The site on this HMA domain-containing protein from Ktedonobacteraceae poses a mixed chemical problem. Glutamates on a helix, lysines, small nonpolar patches and exposed backbone lie close together, so an antibody has to cover the greasy parts while satisfying the polar groups it takes out of water.

The target: MQETTKLTLPKIGCQGCMNKVTNAITNLPGVEIVQTDVPAKAVVIRYAPEQVTLAQIEGELEKVKHIIGSAEPYTIQA

The starting antibody Fv: VH: EVQLVESGGGLVQPGGSLRLSCAASGFTFGNSRMNWVRQAPGKGLEWVANISQSGAFIYYVDSVRGRFTISRDNAKNSLYLQMNSLRAEDTAVYYCARAQYDKVGGGYELIAYWGQGTLVTVSS VL: DIQMTQSPSTLSASVGDRVTITCRASQSIDDDLAWYQQKPRKAPKLLIYKASSLHSGVPSRFSGSGSGTEFTLTISSLQPDDFATYYCQQDDPLRYTFGGGTKVEIK

Structure prediction before any mutation:
Amino acid sequence: MQETTKLTLPKIGCQGCMNKVTNAITNLPGVEIVQTDVPAKAVVIRYAPEQVTLAQIEGELEKVKHIIGSAEPYTIQA
Amino acid sequence: EVQLVESGGGLVQPGGSLRLSCAASGFTFGNSRMNWVRQAPGKGLEWVANISQSGAFIYYVDSVRGRFTISRDNAKNSLYLQMNSLRAEDTAVYYCARAQYDKVGGGYELIAYWGQGTLVTVSS
Amino acid sequence: DIQMTQSPSTLSASVGDRVTITCRASQSIDDDLAWYQQKPRKAPKLLIYKASSLHSGVPSRFSGSGSGTEFTLTISSLQPDDFATYYCQQDDPLRYTFGGGTKVEIK
């Protein structure tokens, strides 16, 4: 079952930072970037929790010196 | 409303151990990074430890590294601090604190929610 | 680690006075600075975040300014409720550092 989650990333300052974040997250197989919003410092991802854990996402972000400020369920228009 | 309630403080001899607990309610606990902050009697505030949402990433102030262990149980909405090899300098009120992300002002982490604290006294 | 130095450590003032507290960071922290108020036997209360933004419910007599390494908290007209200890904090999401505190006392 896939979940859609909004990650807020307090260290994002520009599109370059967002590109590093999205590249790092997509190193995890099965993670989809749904949308990004640099002014809001947010990325919305879709993934299956049984295949990819929040801890693994945290780990990829830590490798590029970013952290999750908050992780919230996100509902997009079906 | 957000509530954080610490417990487990007390009197302990140097070299002893204590485990502090913090019960959280009024928010989705697993969505927030959590902190312990302490204040020695008559002294200022000192950040002690931080733990990520999943519990996988943990940071300590140097003075407690190797002696204190922060952990969380998201199913029980609980934060913990295991304190080993306690020293007189660890005597303080220990606060559980929630990092609050401010979405409007640029996405920075805020420590806006604090418990009332639990006192740990390390004395012979 | 970033060191935060507050001055003065103690300040005596009267109701109605303008009070200014200074905080200096050992290296640039841009505007990632918060101010807290703490009364005896109580948890700290957030006043200012992002150097100059008032937290919800904080009276407008409180203001913050500065960026880089030098920051100030100003109370434009001191009230009886404002006698407390004030702390600055650099707001690095992984490693927070507090200043040593400034106790504001009644003259």

All structures and binding outcomes here are computational estimates, and none has been measured. Residues are numbered sequentially along each chain, not by an antibody scheme.

At the start, CDR-H2 meets the target's acidic helix. Heavy-chain Ser52 and Ser54 hydrogen-bond to target Glu58, heavy-chain Tyr59 does the same with Glu62, and heavy-chain Phe57 lies across both glutamates. CDR-H1 reaches target Ile67 and Ala71, CDR-H3 covers Thr8 and Pro10 and forms a salt bridge with Glu72, and CDR-L3 rests against Ile67.

The first candidate combines heavy-chain G106A with light-chain P93K. Here's my read: probably a large loss in predicted affinity. Light-chain Pro93 sits against target Pro10, Lys11 and Ile67, while heavy-chain Gly106 only grazes Lys41. The variant has no reliable bound structure, but I suspect that a flexible cation beside target Lys11 is a poor exchange for a compact ring. The starting design remains the current lead.

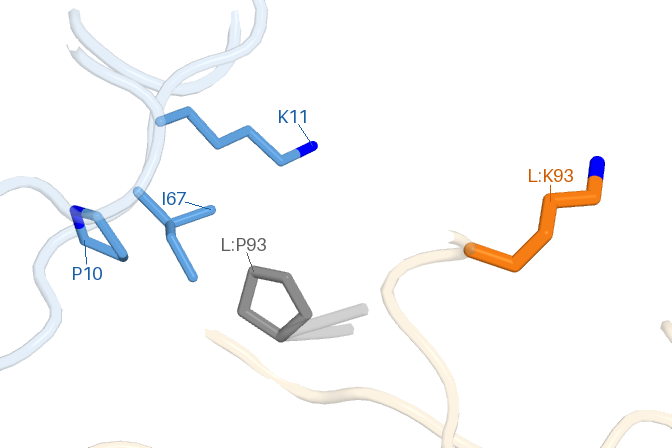
Light-chain P93K is overlaid on the earlier pose, with the old side chain gray, the new one orange, and target Pro10, Lys11 and Ile67 blue. Dashes in these pictures mark polar contacts in a single prediction; the description keeps to bonds found in a majority of the models.

The heavy-chain S52N and Y59W variant is predicted to associate far less readily than the current lead. Both substitutions remove hydroxyls that bond to the target's Glu58 and Glu62. Asparagine and tryptophan can donate hydrogen bonds too, but presumably with unsuitable reach or geometry, and no convincing complex emerges.

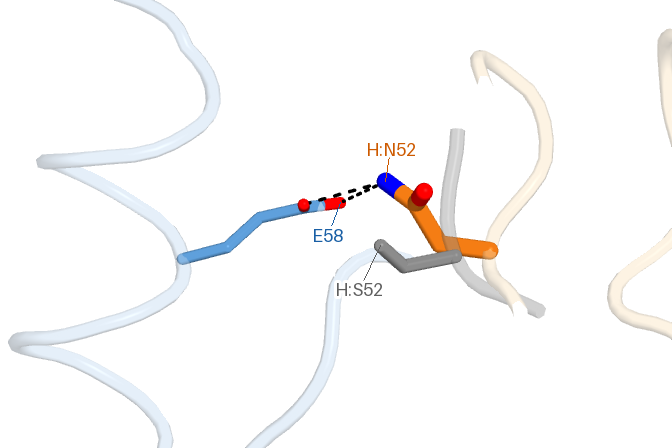
Heavy-chain S52N is shown beside target Glu58.

With heavy-chain G106D and G107Y in place, the binder appears in the modelling to underperform the current lead. These CDR-H3 glycines only brush target Lys41, so lost contacts explain little. Aspartate might have paired with that lysine, but no dependable pose supports it; the added side chains may instead disturb the loop.

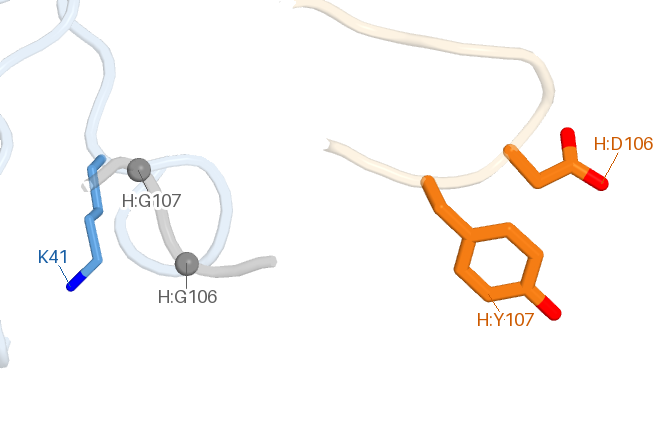
Heavy-chain G106D and G107Y are overlaid on the earlier pose near target Lys41.

My read on heavy-chain S54N with Y101E is a probable steep fall in computed affinity. Heavy-chain Ser54 bonds to target Glu58 through both backbone and hydroxyl, and heavy-chain Tyr101 covers Thr8, Pro10 and Gly69. The new residues cannot be placed with confidence. Disturbing the glutamate's partners could be costly, as could putting a carboxylate against an uncharged patch.

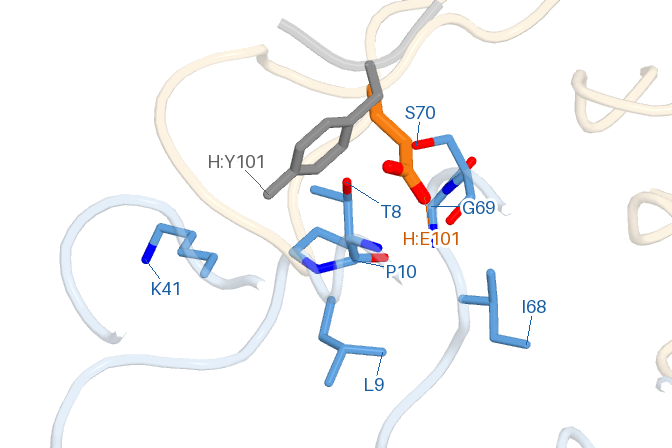
Heavy-chain Y101E is overlaid on the earlier pose by target Thr8, Pro10 and Gly69.

The candidate carrying heavy-chain Q53L and Y101F is predicted to associate more readily, and becomes the current lead. Heavy-chain Gln53 touches target Ile68 and bonds to the backbone of Ile68 and Gly69. Leucine gives up those bonds but nestles among Leu54, Ile68, Ser70 and Ala71, while its own backbone bonds to Glu58. Heavy-chain Phe101 keeps target Thr8 and Pro10 and trades Gly69 for Lys41. Better nonpolar burial is a plausible explanation, though I cannot divide the credit between the substitutions.

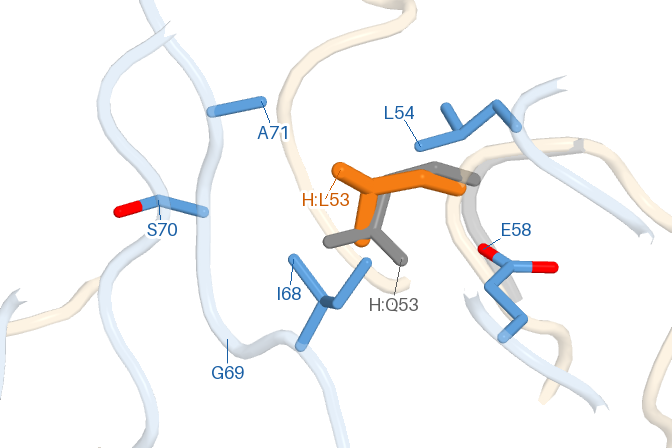
Heavy-chain Q53L is shown among target Leu54, Glu58, Ile68, Ser70 and Ala71.

With heavy-chain L53Y and Y59R, the modelled binder falls far short of the current lead and finds no settled pose. Tyrosine may be too large for the space beside target Leu54 and Ile68. Arginine complements target Glu62 in charge, but need not reproduce the hydrogen bond that the original tyrosine holds in position.

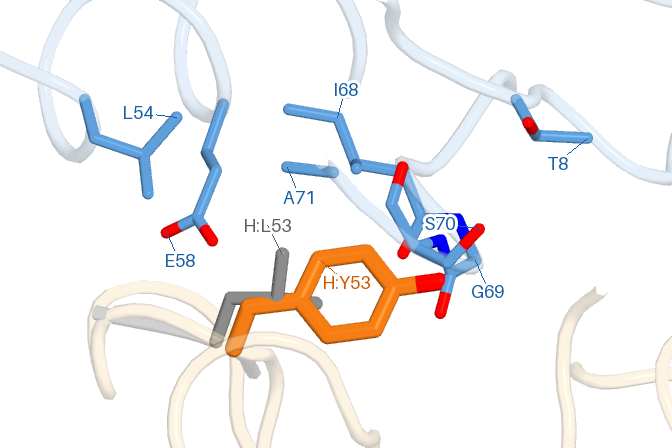
Heavy-chain L53Y is overlaid on the earlier pose near target Leu54, Ile68 and Ser70.

For heavy-chain S54K with G106A, I read a likely large loss in predicted affinity. Heavy-chain Ser54 fits against target Leu54 and Ala55 while bonding to Glu58, whereas heavy-chain Gly106 merely skims Pro39 and Lys41. Without a trustworthy complex I can only infer that lysine, despite its charge, cannot replace a short hydroxyl so close to the helix.

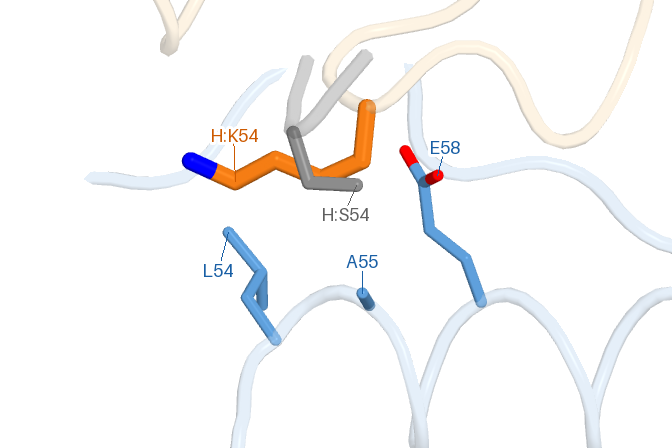
Heavy-chain S54K is shown with target Leu54, Ala55 and Glu58.

The heavy-chain L53I and G107S variant is expected to associate much less readily than the current lead. Isoleucine retains target Leu54, Ile68 and the backbone bond to Glu58, but loses Ser70 and Ala71. The new serine, where glycine scarcely made contact, bonds to the backbone of target Ala40 and leans on Lys41. Meanwhile light-chain Asp32 gains a salt bridge to target Lys11, and light-chain Pro93 leaves Ile67. The added polar contacts apparently fail to compensate, and isoleucine's branching near the backbone may be part of the trouble.

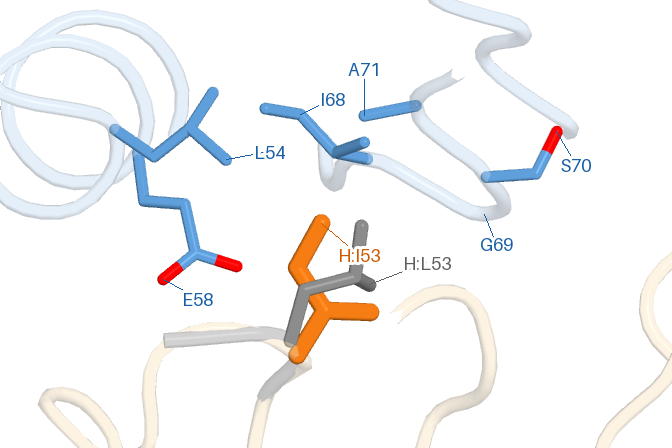
Heavy-chain L53I is shown among target Leu54, Ile68, Ser70 and Ala71.

With heavy-chain S52N and F101W in place, the binder is predicted to trail the current lead badly. The serine's bond to target Glu58 and the phenyl ring's fit against Thr8, Pro10 and Lys41 give way to no well-defined arrangement. Both replacements are larger, so either could crowd the interface.

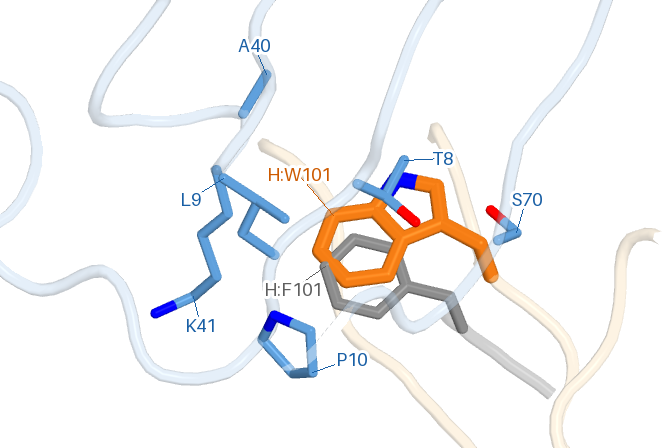
Heavy-chain F101W is shown near target Thr8, Pro10 and Lys41.

Here's my read on heavy-chain S54W with G106P: probably much weaker computed binding. Tryptophan replaces the hydroxyl serving target Glu58 with a bulky ring, and proline restricts a flexible loop near Pro39 and Lys41. Either could explain why the docking becomes uncertain.

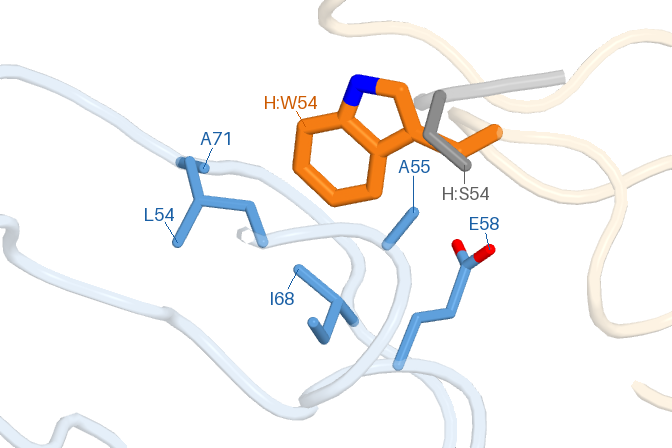
Heavy-chain S54W is shown beside target Leu54, Ala55 and Glu58.

The heavy-chain F101Q and G106A candidate is predicted to associate more readily than the current lead, and both substitutions carry forward. Glutamine lies against target Thr8 and Gly69, relinquishing the ring's contacts with Pro10 and Lys41. Alanine adds Ala40 to glycine's faint contacts with Pro39 and Lys41. These changes do not readily explain the gain. They do show that position 101 need not be aromatic, and suggest that the earlier losses involving G106A owe more to its partners.

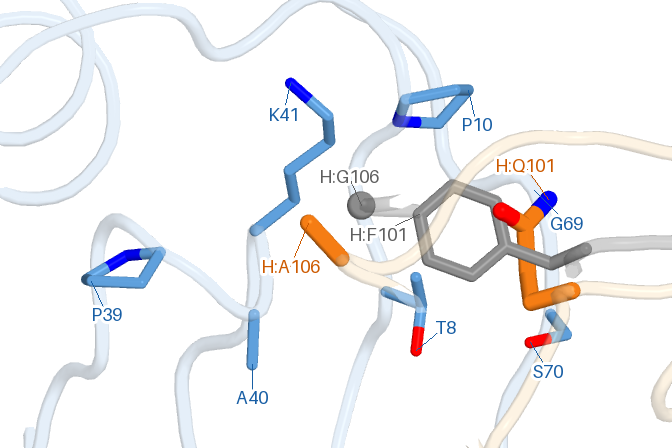
Heavy-chain F101Q and G106A are shown with target Thr8, Pro10, Pro39, Lys41 and Gly69.

With heavy-chain N31Y and I58P, the binder is modelled to outbind the current lead and takes its place. Position 31 keeps its backbone-to-backbone bond and packing with target Ala71. It loses asparagine's side-chain bond, but the ring extends over Glu72 and Pro73, and aromatic faces often pair well with proline. Heavy-chain position 58 makes no lasting target contact before or after, though proline there could contribute by shaping CDR-H2.

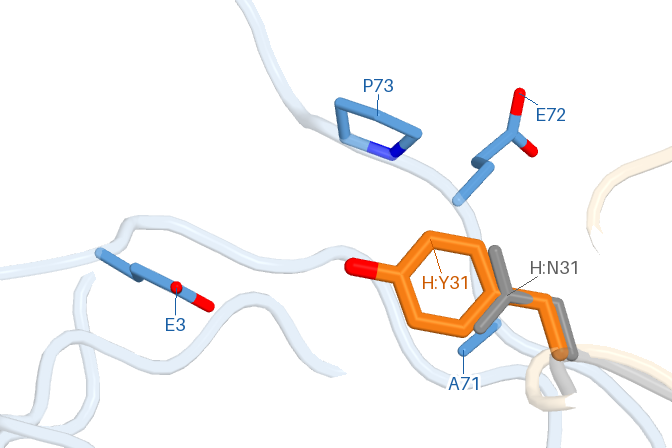
Heavy-chain N31Y is shown alongside target Glu3, Ala71, Glu72 and Pro73.

I read heavy-chain Y31F with S54K as a probable sharp drop in predicted affinity. No credible pose remains to inspect. Phenylalanine could in principle preserve the packing over target Ala71 to Pro73, so my suspicion falls on losing the serine at Glu58, especially as S54K has now fared poorly with different partners.

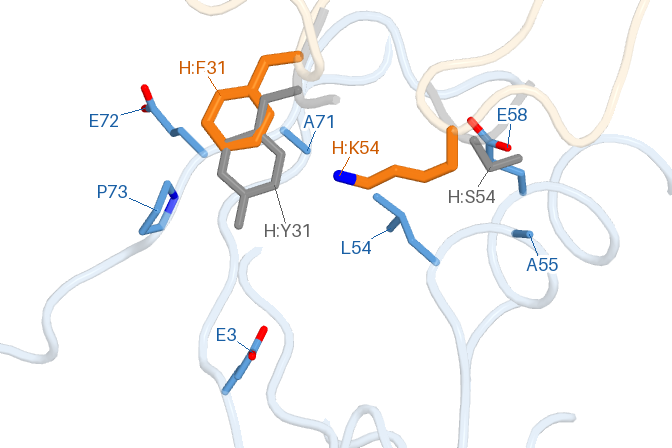
Heavy-chain Y31F and S54K are shown with target Ala55, Glu58, Ala71 and Pro73.

The variant with heavy-chain Y108H and light-chain L94K is predicted to associate about as readily as the current lead, and is not kept. Histidine rests on target Lys41 as tyrosine does. Lysine preserves leucine's contact with target Ile67 and adds a salt bridge to Glu62. Elsewhere, light-chain Pro93 regains Ile67, while heavy-chain Arg33 loses a bond to the Ile68 backbone. These changes may cancel, or the salt bridge may barely repay its desolvation.

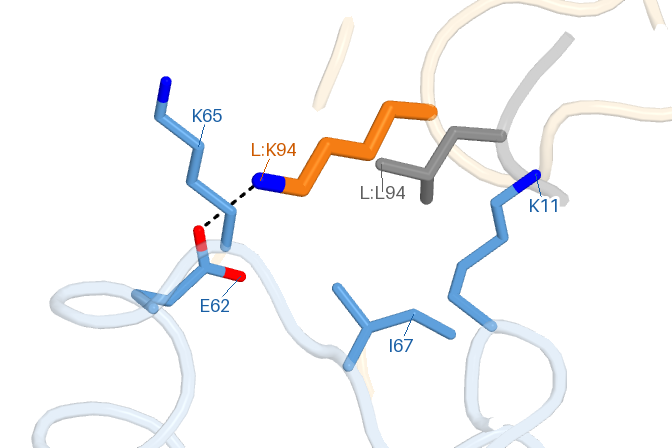
Light-chain L94K is shown near target Lys11, Glu62, Lys65 and Ile67.

With heavy-chain L53Y and Y108K in place, computed binding is far poorer than the current lead's, and the bound geometry is unresolved. Tyrosine again may overfill leucine's place against target Leu54, Ile68 and Ser70. The other substitution replaces a ring lying on target Lys41 with a potentially repulsive like charge.

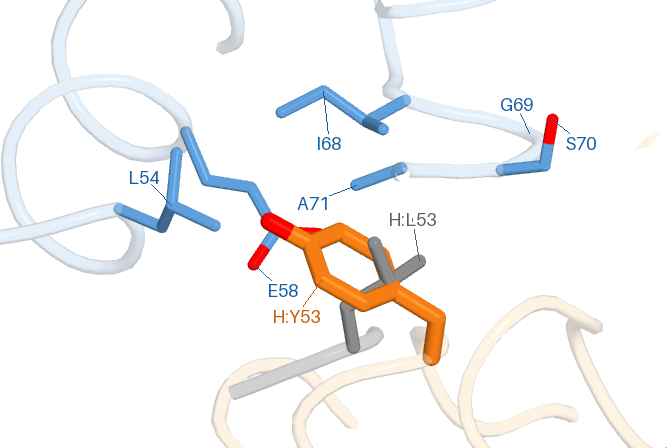
Heavy-chain L53Y is shown among target Leu54, Glu58, Ile68 and Ser70.

My read on heavy-chain L53M with F57N is probably a large loss in modelled affinity. Methionine is nonpolar but more flexible than the leucine beside target Leu54 and Ile68, and asparagine lacks the broad face that phenylalanine lays over Glu58, Gly59 and Glu62. With no reliable complex, either remains a suspect.

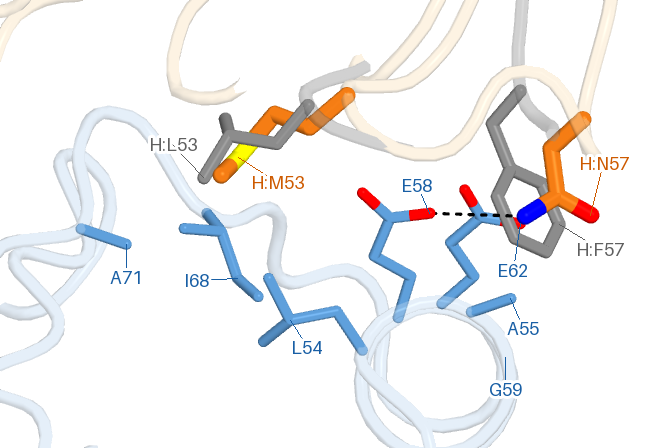
Heavy-chain L53M and F57N are shown with target Leu54, Glu58, Gly59, Glu62 and Ile68.

The best design overall carries heavy-chain N31Y, Q53L, I58P, Y101Q and G106A, with the light chain unchanged. It is predicted to bind far better than the start, through a confidently modelled interface.

Its sequence: VH: EVQLVESGGGLVQPGGSLRLSCAASGFTFGYSRMNWVRQAPGKGLEWVANISLSGAFPYYVDSVRGRFTISRDNAKNSLYLQMNSLRAEDTAVYYCARAQQDKVGAGYELIAYWGQGTLVTVSS VL: DIQMTQSPSTLSASVGDRVTITCRASQSIDDDLAWYQQKPRKAPKLLIYKASSLHSGVPSRFSGSGSGTEFTLTISSLQPDDFATYYCQQDDPLRYTFGGGTKVEIK

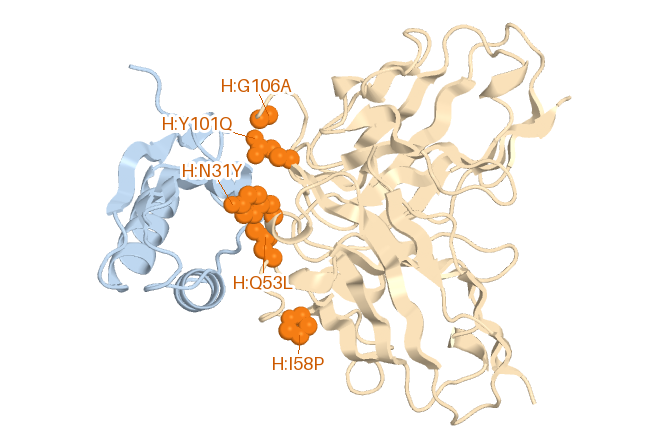
The whole final complex shows the target in pale blue, the binder in pale orange, and side chains that differ from the start as orange spheres.

For this target, the predictions favor neutral hydroxyl donors at the acidic helix: heavy-chain Ser52 and Ser54 for Glu58, and heavy-chain Tyr59 for Glu62, with the ring of heavy-chain Phe57 across the helix surface. They favor leucine at heavy-chain 53 against target Leu54 and Ile68, and tyrosine at heavy-chain 31 along Ala71 to Pro73. Heavy-chain 101 accepts tyrosine, phenylalanine or glutamine, the last hydrogen-bonding to target Thr8 in the final model. Around these, heavy-chain Arg33 bonds to the target's Ile68 backbone, heavy-chain Tyr108 covers Lys41, and light-chain Pro93 and Leu94 give nonpolar contact to Pro10 and Ile67.

Because substitutions come in pairs, each individual preference is an inference. Still, the predictions argue against enlarging heavy-chain Ser52 or Ser54, replacing heavy-chain Leu53 even with isoleucine or methionine, disturbing the aromatics at heavy-chain 57 and 59, or putting glutamate or tryptophan at heavy-chain 101. They also discourage new lysines beside the target's own. Although the site is charged, no candidate that adds a charge improves predicted binding; close packing and well-placed neutral hydrogen bonds are the better bet.